# Replacements in a nanobody modelled against a bacterial phosphatidylethanolamine-binding protein

The surface that the nanobody covered on this bacterial phosphatidylethanolamine-binding protein consisted mostly of loops, with a short helical stretch and part of a strand. It presented several phenylalanines, a tryptophan beside two prolines, and a group of glutamates. All structures and binding effects described here were computed, not measured.

Target sequence: MFTINSPAVADGGELPEKYAEKNLVSPPLTWSNVPEGTKSLALAMTDPDLPEAFNFPRVFAHWLVYNISPDLQELPEGASPGRMPKGTEELNSDFVLFGSEAHKNHYAGPWPPDRSHRYVFTLYALKVEHLEIEGNADFVEFAKQVLPVTIDTTSLCVRYGPAGSPLPG

Starting nanobody (VHH): QVQLQESGGGLVQAGGSLRLSCAVSGITADDYRGYWYRQAPGKQRELVAIILDTDGTFYADSAKGRFTISRDNTKNTVYLQMDNLKPEDTAVYYCNANRGRRQYWGQGTQVTVSS

Structure prediction before any mutation:
Amino acid sequence: MFTINSPAVADGGELPEKYAEKNLVSPPLTWSNVPEGTKSLALAMTDPDLPEAFNFPRVFAHWLVYNISPDLQELPEGASPGRMPKGTEELNSDFVLFGSEAHKNHYAGPWPPDRSHRYVFTLYALKVEHLEIEGNADFVEFAKQVLPVTIDTTSLCVRYGPAGSPLPG
Amino acid sequence: QVQLQESGGGLVQAGGSLRLSCAVSGITADDYRGYWYRQAPGKQRELVAIILDTDGTFYADSAKGRFTISRDNTKNTVYLQMDNLKPEDTAVYYCNANRGRRQYWGQGTQVTVSS
Repeated sequence: MFTINSPAVADGGELPEKYAEKNLVSPPLTWSNVPEGTKSLALAMTDPDLPEAFNFPRVFAHWLVYNISPDLQELPEGASPGRMPKGTEELNSDFVLFGSEAHKNHYAGPWPPDRSHRYVFTLYALKVEHLEIEGNADFVEFAKQVLPVTIDTTSLCVRYGPAGSPLPG
Repeated sequence: QVQLQESGGGLVQAGGSLRLSCAVSGITADDYRGYWYRQAPGKQRELVAIILDTDGTFYADSAKGRFTISRDNTKNTVYLQMDNLKPEDTAVYYCNANRGRRQYWGQGTQVTVSS
């Protein structure tokens, strides 16, 4: 079965603070059983739990990655920013849409203001070797490029929230 | 040690403007995310606006286009400029600073918008 995991956090678990907030350190990710025919991988980290009352995207993207070599079985801790494997590309997080220039082209960790949110890492196995995506593309454009060429996906769901917020049950 | 003090509330006519201030001490200006919440009588406290430590901003739908959150790093003060005020904006407004997994609250300032 195509699976993605993290040595730092179990599925449904709480993401360690070192990967959150001001800390620009992507978590370590590992995966296995990449489908036959896969020629590259893409990865998105998204928050689906933003309040409807805000002018947010319905799905808020924290990390968008593509052109990952099909021969890789991991992204090591801290690969983003600045230490991604050769050939791997990153797009802006959705923070850039709201004026945060400091979040261009790399991982942006969880920092929900109200309660514990889900953060979903989705790994896409792609049947193409290479994608050309504009560097300022948002999640909608990322998905338009990635989904039509996706063989299979796997996901890891983690949670993060303010101190005293219980972990999801 | 981290303390937040709101000011600038008061009574204003519908269509008017107010500027709320939140003086922050015990934490440096670039080390926290700033928030404005409000709570009307009989309602749950709601988040109105966010300013990131990187100065990106987010607004509730009810505030978008009328309210502006900002920060003066020299004075370590977070502001909420409220324009075109409506009676439904009447509430106690609370400032909140968030660093790490900690949130710090002010005491609140009353805003009353008369028709």

Residues are numbered sequentially along each chain, without an antibody scheme. Each step altered the running best, initially the starting nanobody, and was compared with it.

## 1. Tyr35→Lys and Asn98→Arg

Tyr35 in CDR1 rested against target Pro113, while Asn98 in CDR3 touched and hydrogen-bonded to target Trp111. With both replaced, predicted affinity decreased. The model could not place the variant reliably. Two long cations may have suited this ring-rich patch poorly, but their effects could not be separated.

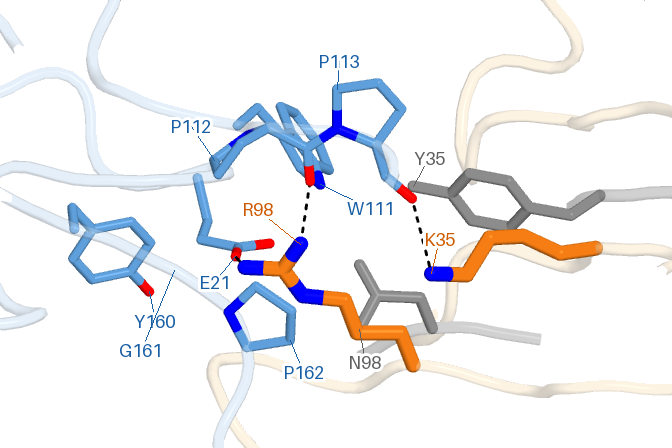
Tyr35→Lys and Asn98→Arg near target Trp111 and Pro113, with old side chains gray, new ones orange and target residues blue. Each close-up shows one of several predicted models, with close polar atoms joined by dashes; the text goes by what most predictions agree on, which may be fewer bonds.

## 2. Arg99→Lys and Gly100→Arg

In CDR3, Arg99 grazed target Glu21 and Trp111, and the Gly100 backbone hydrogen-bonded to Glu21. The pair came out about level in the prediction and was not kept. Arg100 preserved the backbone bond and added a salt bridge to target Glu17, while Lys99 only brushed Glu21. Packing lost at target His103 and Trp111 may have offset the gain.

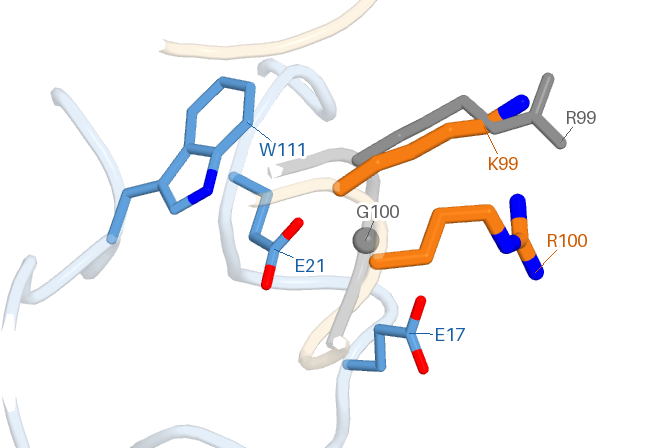
Arg99→Lys and Gly100→Arg with target Glu17, Glu21 and Trp111.

## 3. Arg33→Lys and Tyr59→Leu

Arg33 in CDR1 lay against target Trp111 and bonded to its backbone; Tyr59 in CDR2 scarcely met target Phe54 and Asn55. By the model, the variant was less likely to bind. No dependable complex emerged, leaving the responsibility of each replacement open.

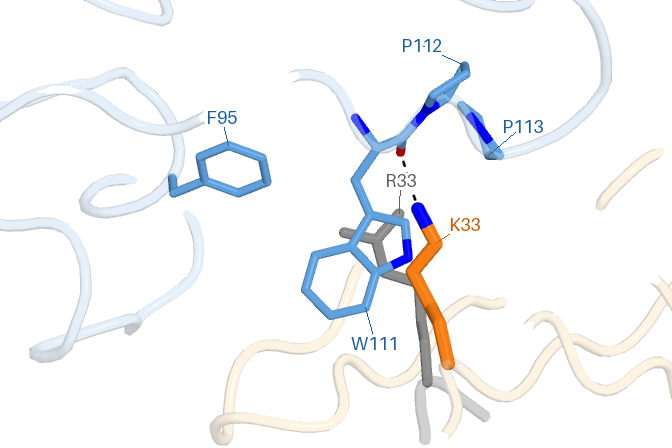
Arg33→Lys near target Phe95, Trp111 and Pro113.

## 4. Phe58→Asn and Arg101→Tyr

Phe58 in CDR2 sat among target phenylalanines 54, 56, 60, 95 and 98. Arg101 in CDR3 formed a salt bridge with target Glu14, lay along Glu17 and Tyr160, and bonded to the Gly161 and Ala163 backbones. Predicted affinity increased greatly, and this variant became the running best.

Asn58 still touched target Phe54, Phe56 and Phe98 and added a hydrogen bond to the Leu97 backbone, while binder Ile50 and Leu52 gained contact with Phe98. Tyr101 hydrogen-bonded to target Glu14 and packed against Tyr160. A smaller residue at 58 may have let CDR2 settle closer, although this step alone could not apportion credit.

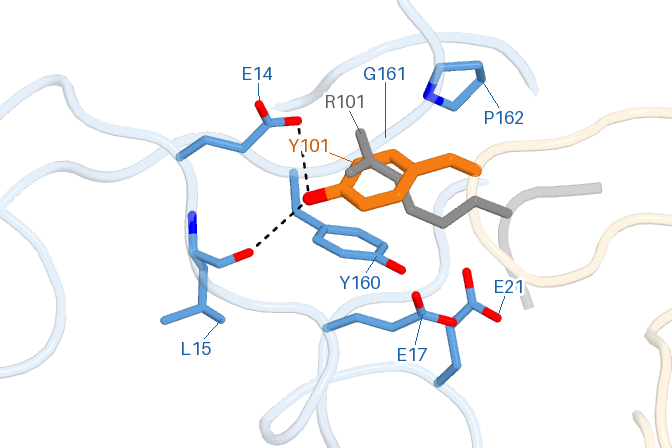
Arg101→Tyr near target Glu14, Glu21, Tyr160 and Gly161.

## 5. Tyr101→Glu

Binder Tyr101 bonded to target Glu14 and Glu21 and leaned on Tyr160 and Gly161. Glutamate came out behind in the prediction. It made only glancing contact with target Glu21 and Pro162, probably because it lacked the ring and brought negative charge to an acidic patch.

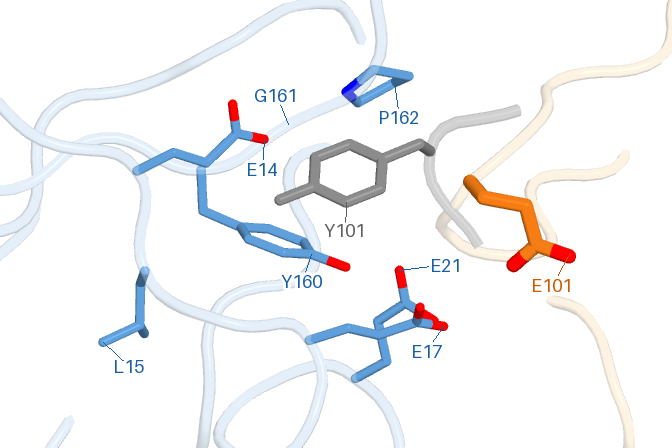
Tyr101→Glu near target Glu14, Glu17, Glu21 and Tyr160.

## 6. Asn58→Glu

Binder Asn58 touched three target phenylalanines and bonded to the Leu97 backbone. The replacement sharply decreased predicted affinity. Glu58 kept the aromatic contacts but lost the bond. A carboxylate cannot donate to a backbone carbonyl as an amide can, and its charge was probably costly in these nonpolar surroundings.

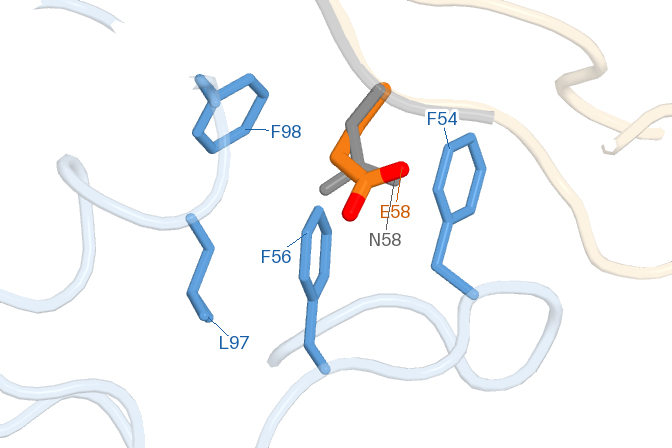
Asn58→Glu among target Phe54, Phe56, Leu97 and Phe98.

## 7. Gly56→Leu

Gly56 in CDR2 only skimmed target Phe98. With leucine there, the nanobody was far less likely to bind, by the model, and its placement was uncertain. The loop may have needed glycine's small size or backbone freedom.

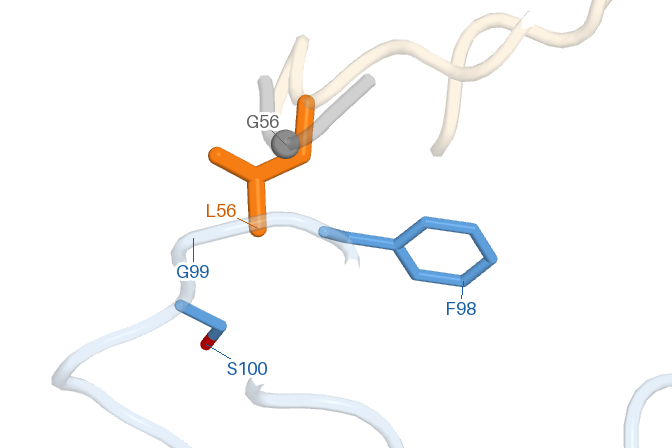
Gly56→Leu beside target Phe98, Gly99 and Ser100.

## 8. Asp53→Val and Asn58→Met

In CDR2, Asp53 rested on target Trp111, and Asn58 bonded to the target Leu97 backbone amid the phenylalanines. This variant fell far behind in the prediction. It had no reliable docked structure. Methionine could not supply the amide's hydrogen bond, but the valine may also have contributed.

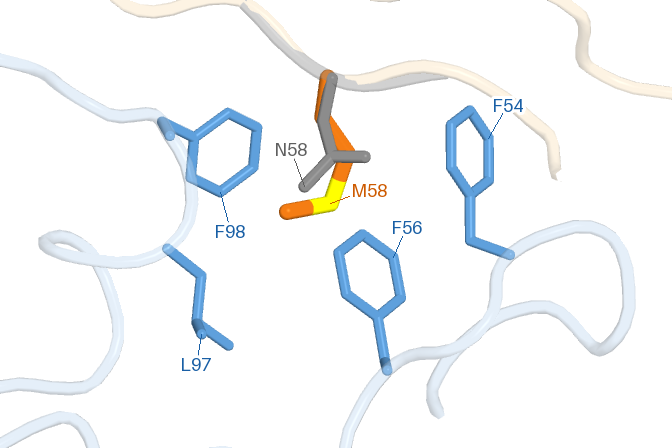
Asn58→Met among target Phe54, Phe56, Leu97 and Phe98.

## 9. Arg99→Lys

In the running best, Arg99 now formed a salt bridge with target Glu21 and touched Lys22 and Trp111. Predicted affinity was essentially unchanged, and arginine stayed. Lys99 barely reached the target, but a new salt bridge between binder Asp30 and target Lys22 may have compensated.

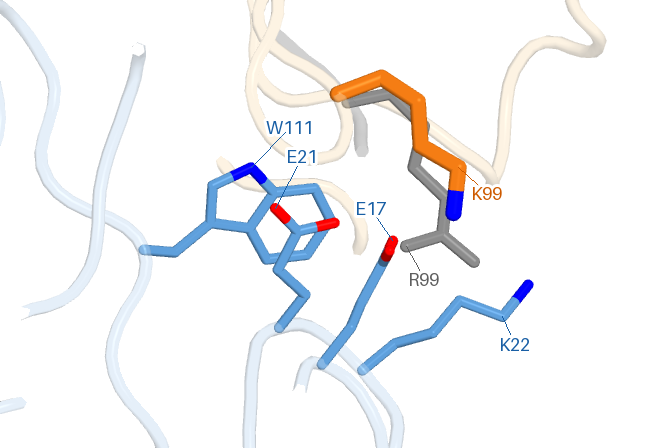
Arg99→Lys near target Glu21, Lys22 and Trp111.

## 10. Thr54→Arg

Thr54 in CDR2 hydrogen-bonded to target Ser100 and touched Ala102. Arginine came out far ahead in the prediction and was carried forward. It gave up the serine bond but stretched across target Leu24, Ala102 and His103. Binder Leu52 and Asp53 also engaged His103, although two binder contacts with target Pro113 disappeared. The gain plausibly came from the long side chain covering surface beyond threonine's reach.

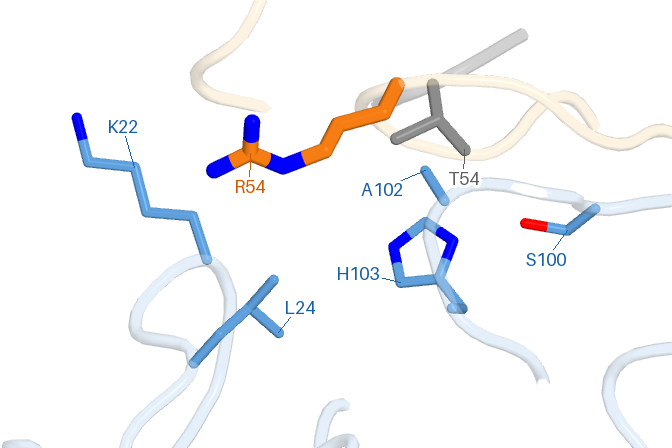
Thr54→Arg near target Leu24, Ser100, Ala102 and His103.

## 11. Leu52→Val and Gly100→Leu

Leu52 in CDR2 packed against target Phe95, Phe98 and His103; Gly100 in CDR3 bonded through its backbone to target Glu21. Predicted affinity decreased steeply. The model settled on no credible arrangement. Valine may have been too short, or leucine unsuited to the acidic neighbourhood; since Arg100 had been tolerated in step 2, bulk alone seemed an unlikely cause.

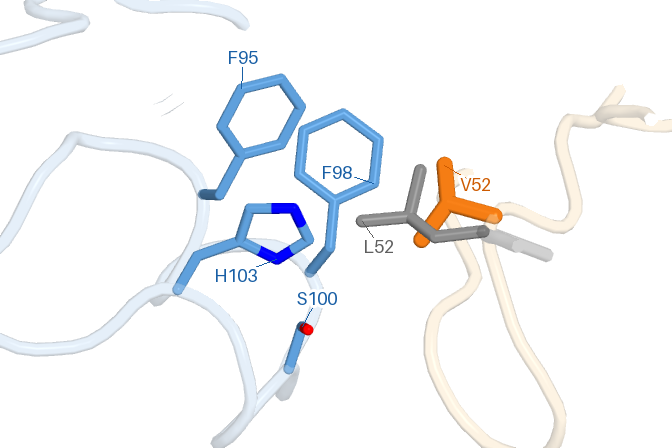
Leu52→Val near target Phe95, Phe98 and His103.

## 12. Asn58→Glu

This replacement was repeated with binder Arg54 present and Asn58 still bonded to the target Leu97 backbone among the phenylalanines. The variant was less likely to bind, by the model, though the penalty was milder than in step 6. Glu58 again kept the packing and lost the bond, supporting the inference that this position preferred a neutral donor.

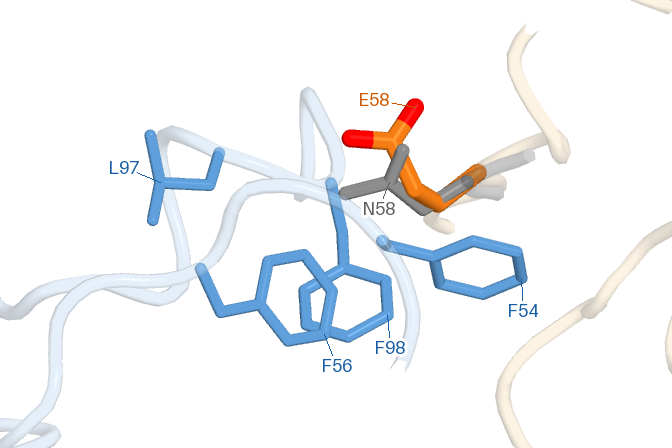
Asn58→Glu with target Phe54, Phe56, Leu97 and Phe98.

## 13. Asp55→Gly

Asp55 in CDR2 hydrogen-bonded to target Ser100 and to the backbones of Glu101 and Ala102. Its removal caused a large decrease in predicted affinity. Gly55 merely brushed target Ser100 and His103. The carboxylate had probably anchored this target loop by accepting several hydrogen bonds at once.

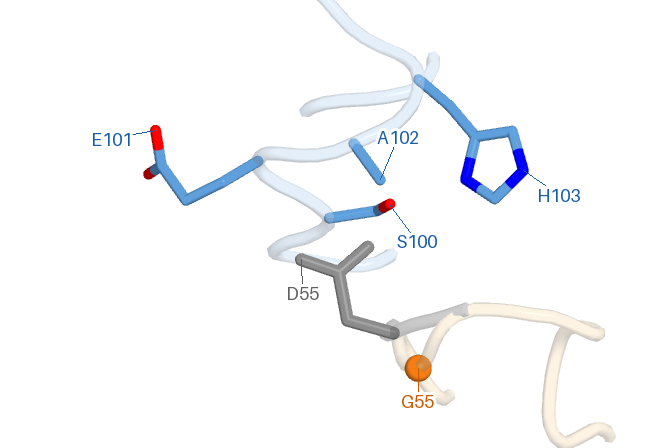
Asp55→Gly beside target Ser100, Glu101, Ala102 and His103.

## 14. Tyr101→Arg

Binder Tyr101 bonded to target Glu14 and lay against Tyr160, Gly161 and Pro162. Restoring the original arginine increased predicted affinity, giving a new running best. Arg101 recovered the salt bridge to target Glu14, packing along Glu17 and bonds to the Gly161 and Ala163 backbones. Its length and charge apparently suited the acidic patch better, which suggested that Asn58 had driven the gain in step 4.

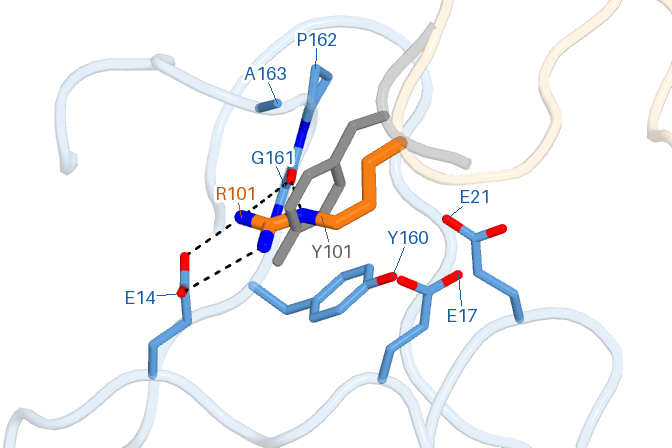
Tyr101→Arg near target Glu14, Glu17, Tyr160 and Ala163.

## 15. Arg33→Lys

Binder Arg33, here replaced alone, hydrogen-bonded to target His103 and rested on Trp111. Lysine came out behind in the prediction. It still touched Trp111 and bonded to its backbone, but the His103 bond vanished, as did bonds from binder Asn98 to target Trp111 and Pro112. Arginine's broader guanidinium may have organized this network better.

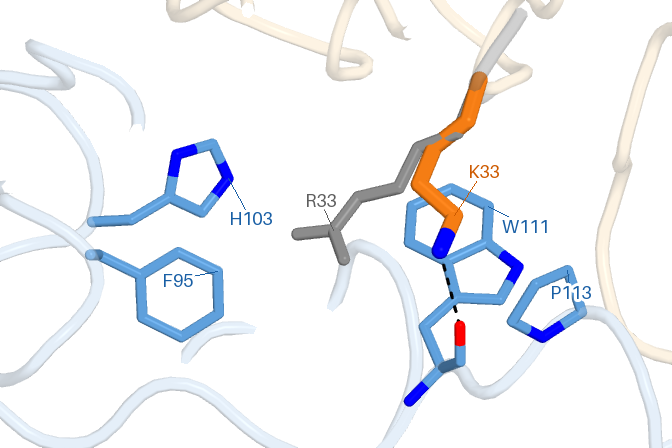
Arg33→Lys near target His103 and Trp111.

## 16. Arg101→Ser

Binder Arg101 spanned the target from Glu14 and Glu17 to the Tyr160–Ala163 segment. Serine made the nanobody less likely to bind, by the model. Only slight contacts with target Glu21 and Pro162 remained, presumably because serine was too short and uncharged to bridge the patch.

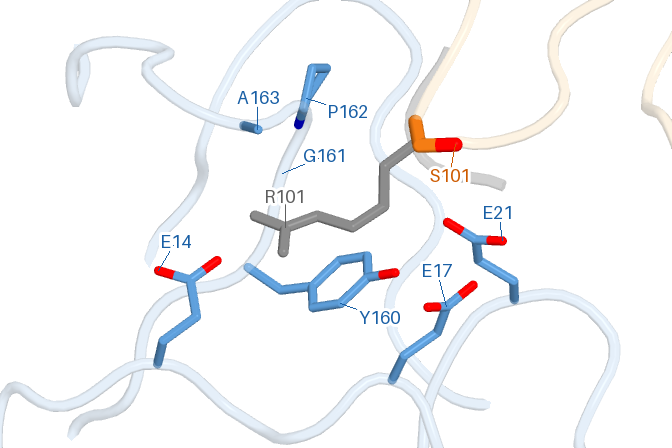
Arg101→Ser near target Glu14, Glu21, Tyr160 and Pro162.

## The resulting design

The best design overall came from step 14 and differed from the start by Thr54→Arg and Phe58→Asn. It came out far ahead of the start in the prediction, with a confidently modelled interface.

Final sequence: QVQLQESGGGLVQAGGSLRLSCAVSGITADDYRGYWYRQAPGKQRELVAIILDRDGTNYADSAKGRFTISRDNTKNTVYLQMDNLKPEDTAVYYCNANRGRRQYWGQGTQVTVSS

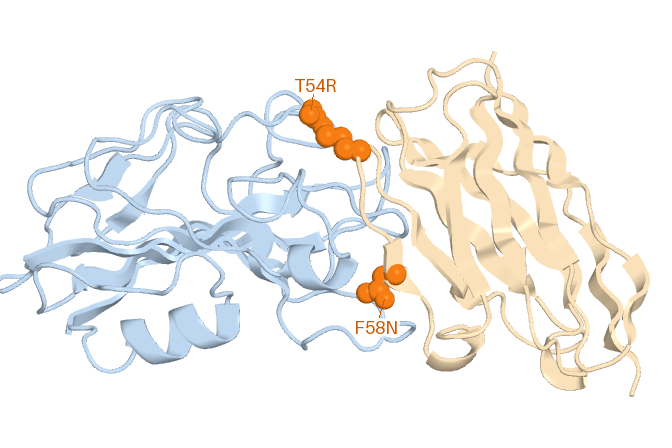
The final complex, with the target pale blue, the binder pale orange and side chains differing from the start as orange spheres.

## What the predictions favored

In CDR2, the predictions favored a small neutral donor at binder position 58, bonding to the target Leu97 backbone, with Ile50 and Leu52 covering the neighbouring phenylalanines. They also favored a long arginine at 54 over target Leu24, Ala102 and His103, an aspartate at 55 against the Ser100–Ala102 loop, and glycine at 56.

Elsewhere, arginine was preferred at binder position 33, between target His103 and Trp111, and at 101, facing target Glu14. Position 99 accepted either arginine or lysine. The changes to avoid were an acid at 58 or 101, a short side chain at 101, lysine at 33, leucine at 56 and loss of the side chain at 55. Binder Tyr35, Leu52, Asp53, Tyr59 and Asn98 were altered only in unfavorable pairs, so their individual requirements remained unresolved.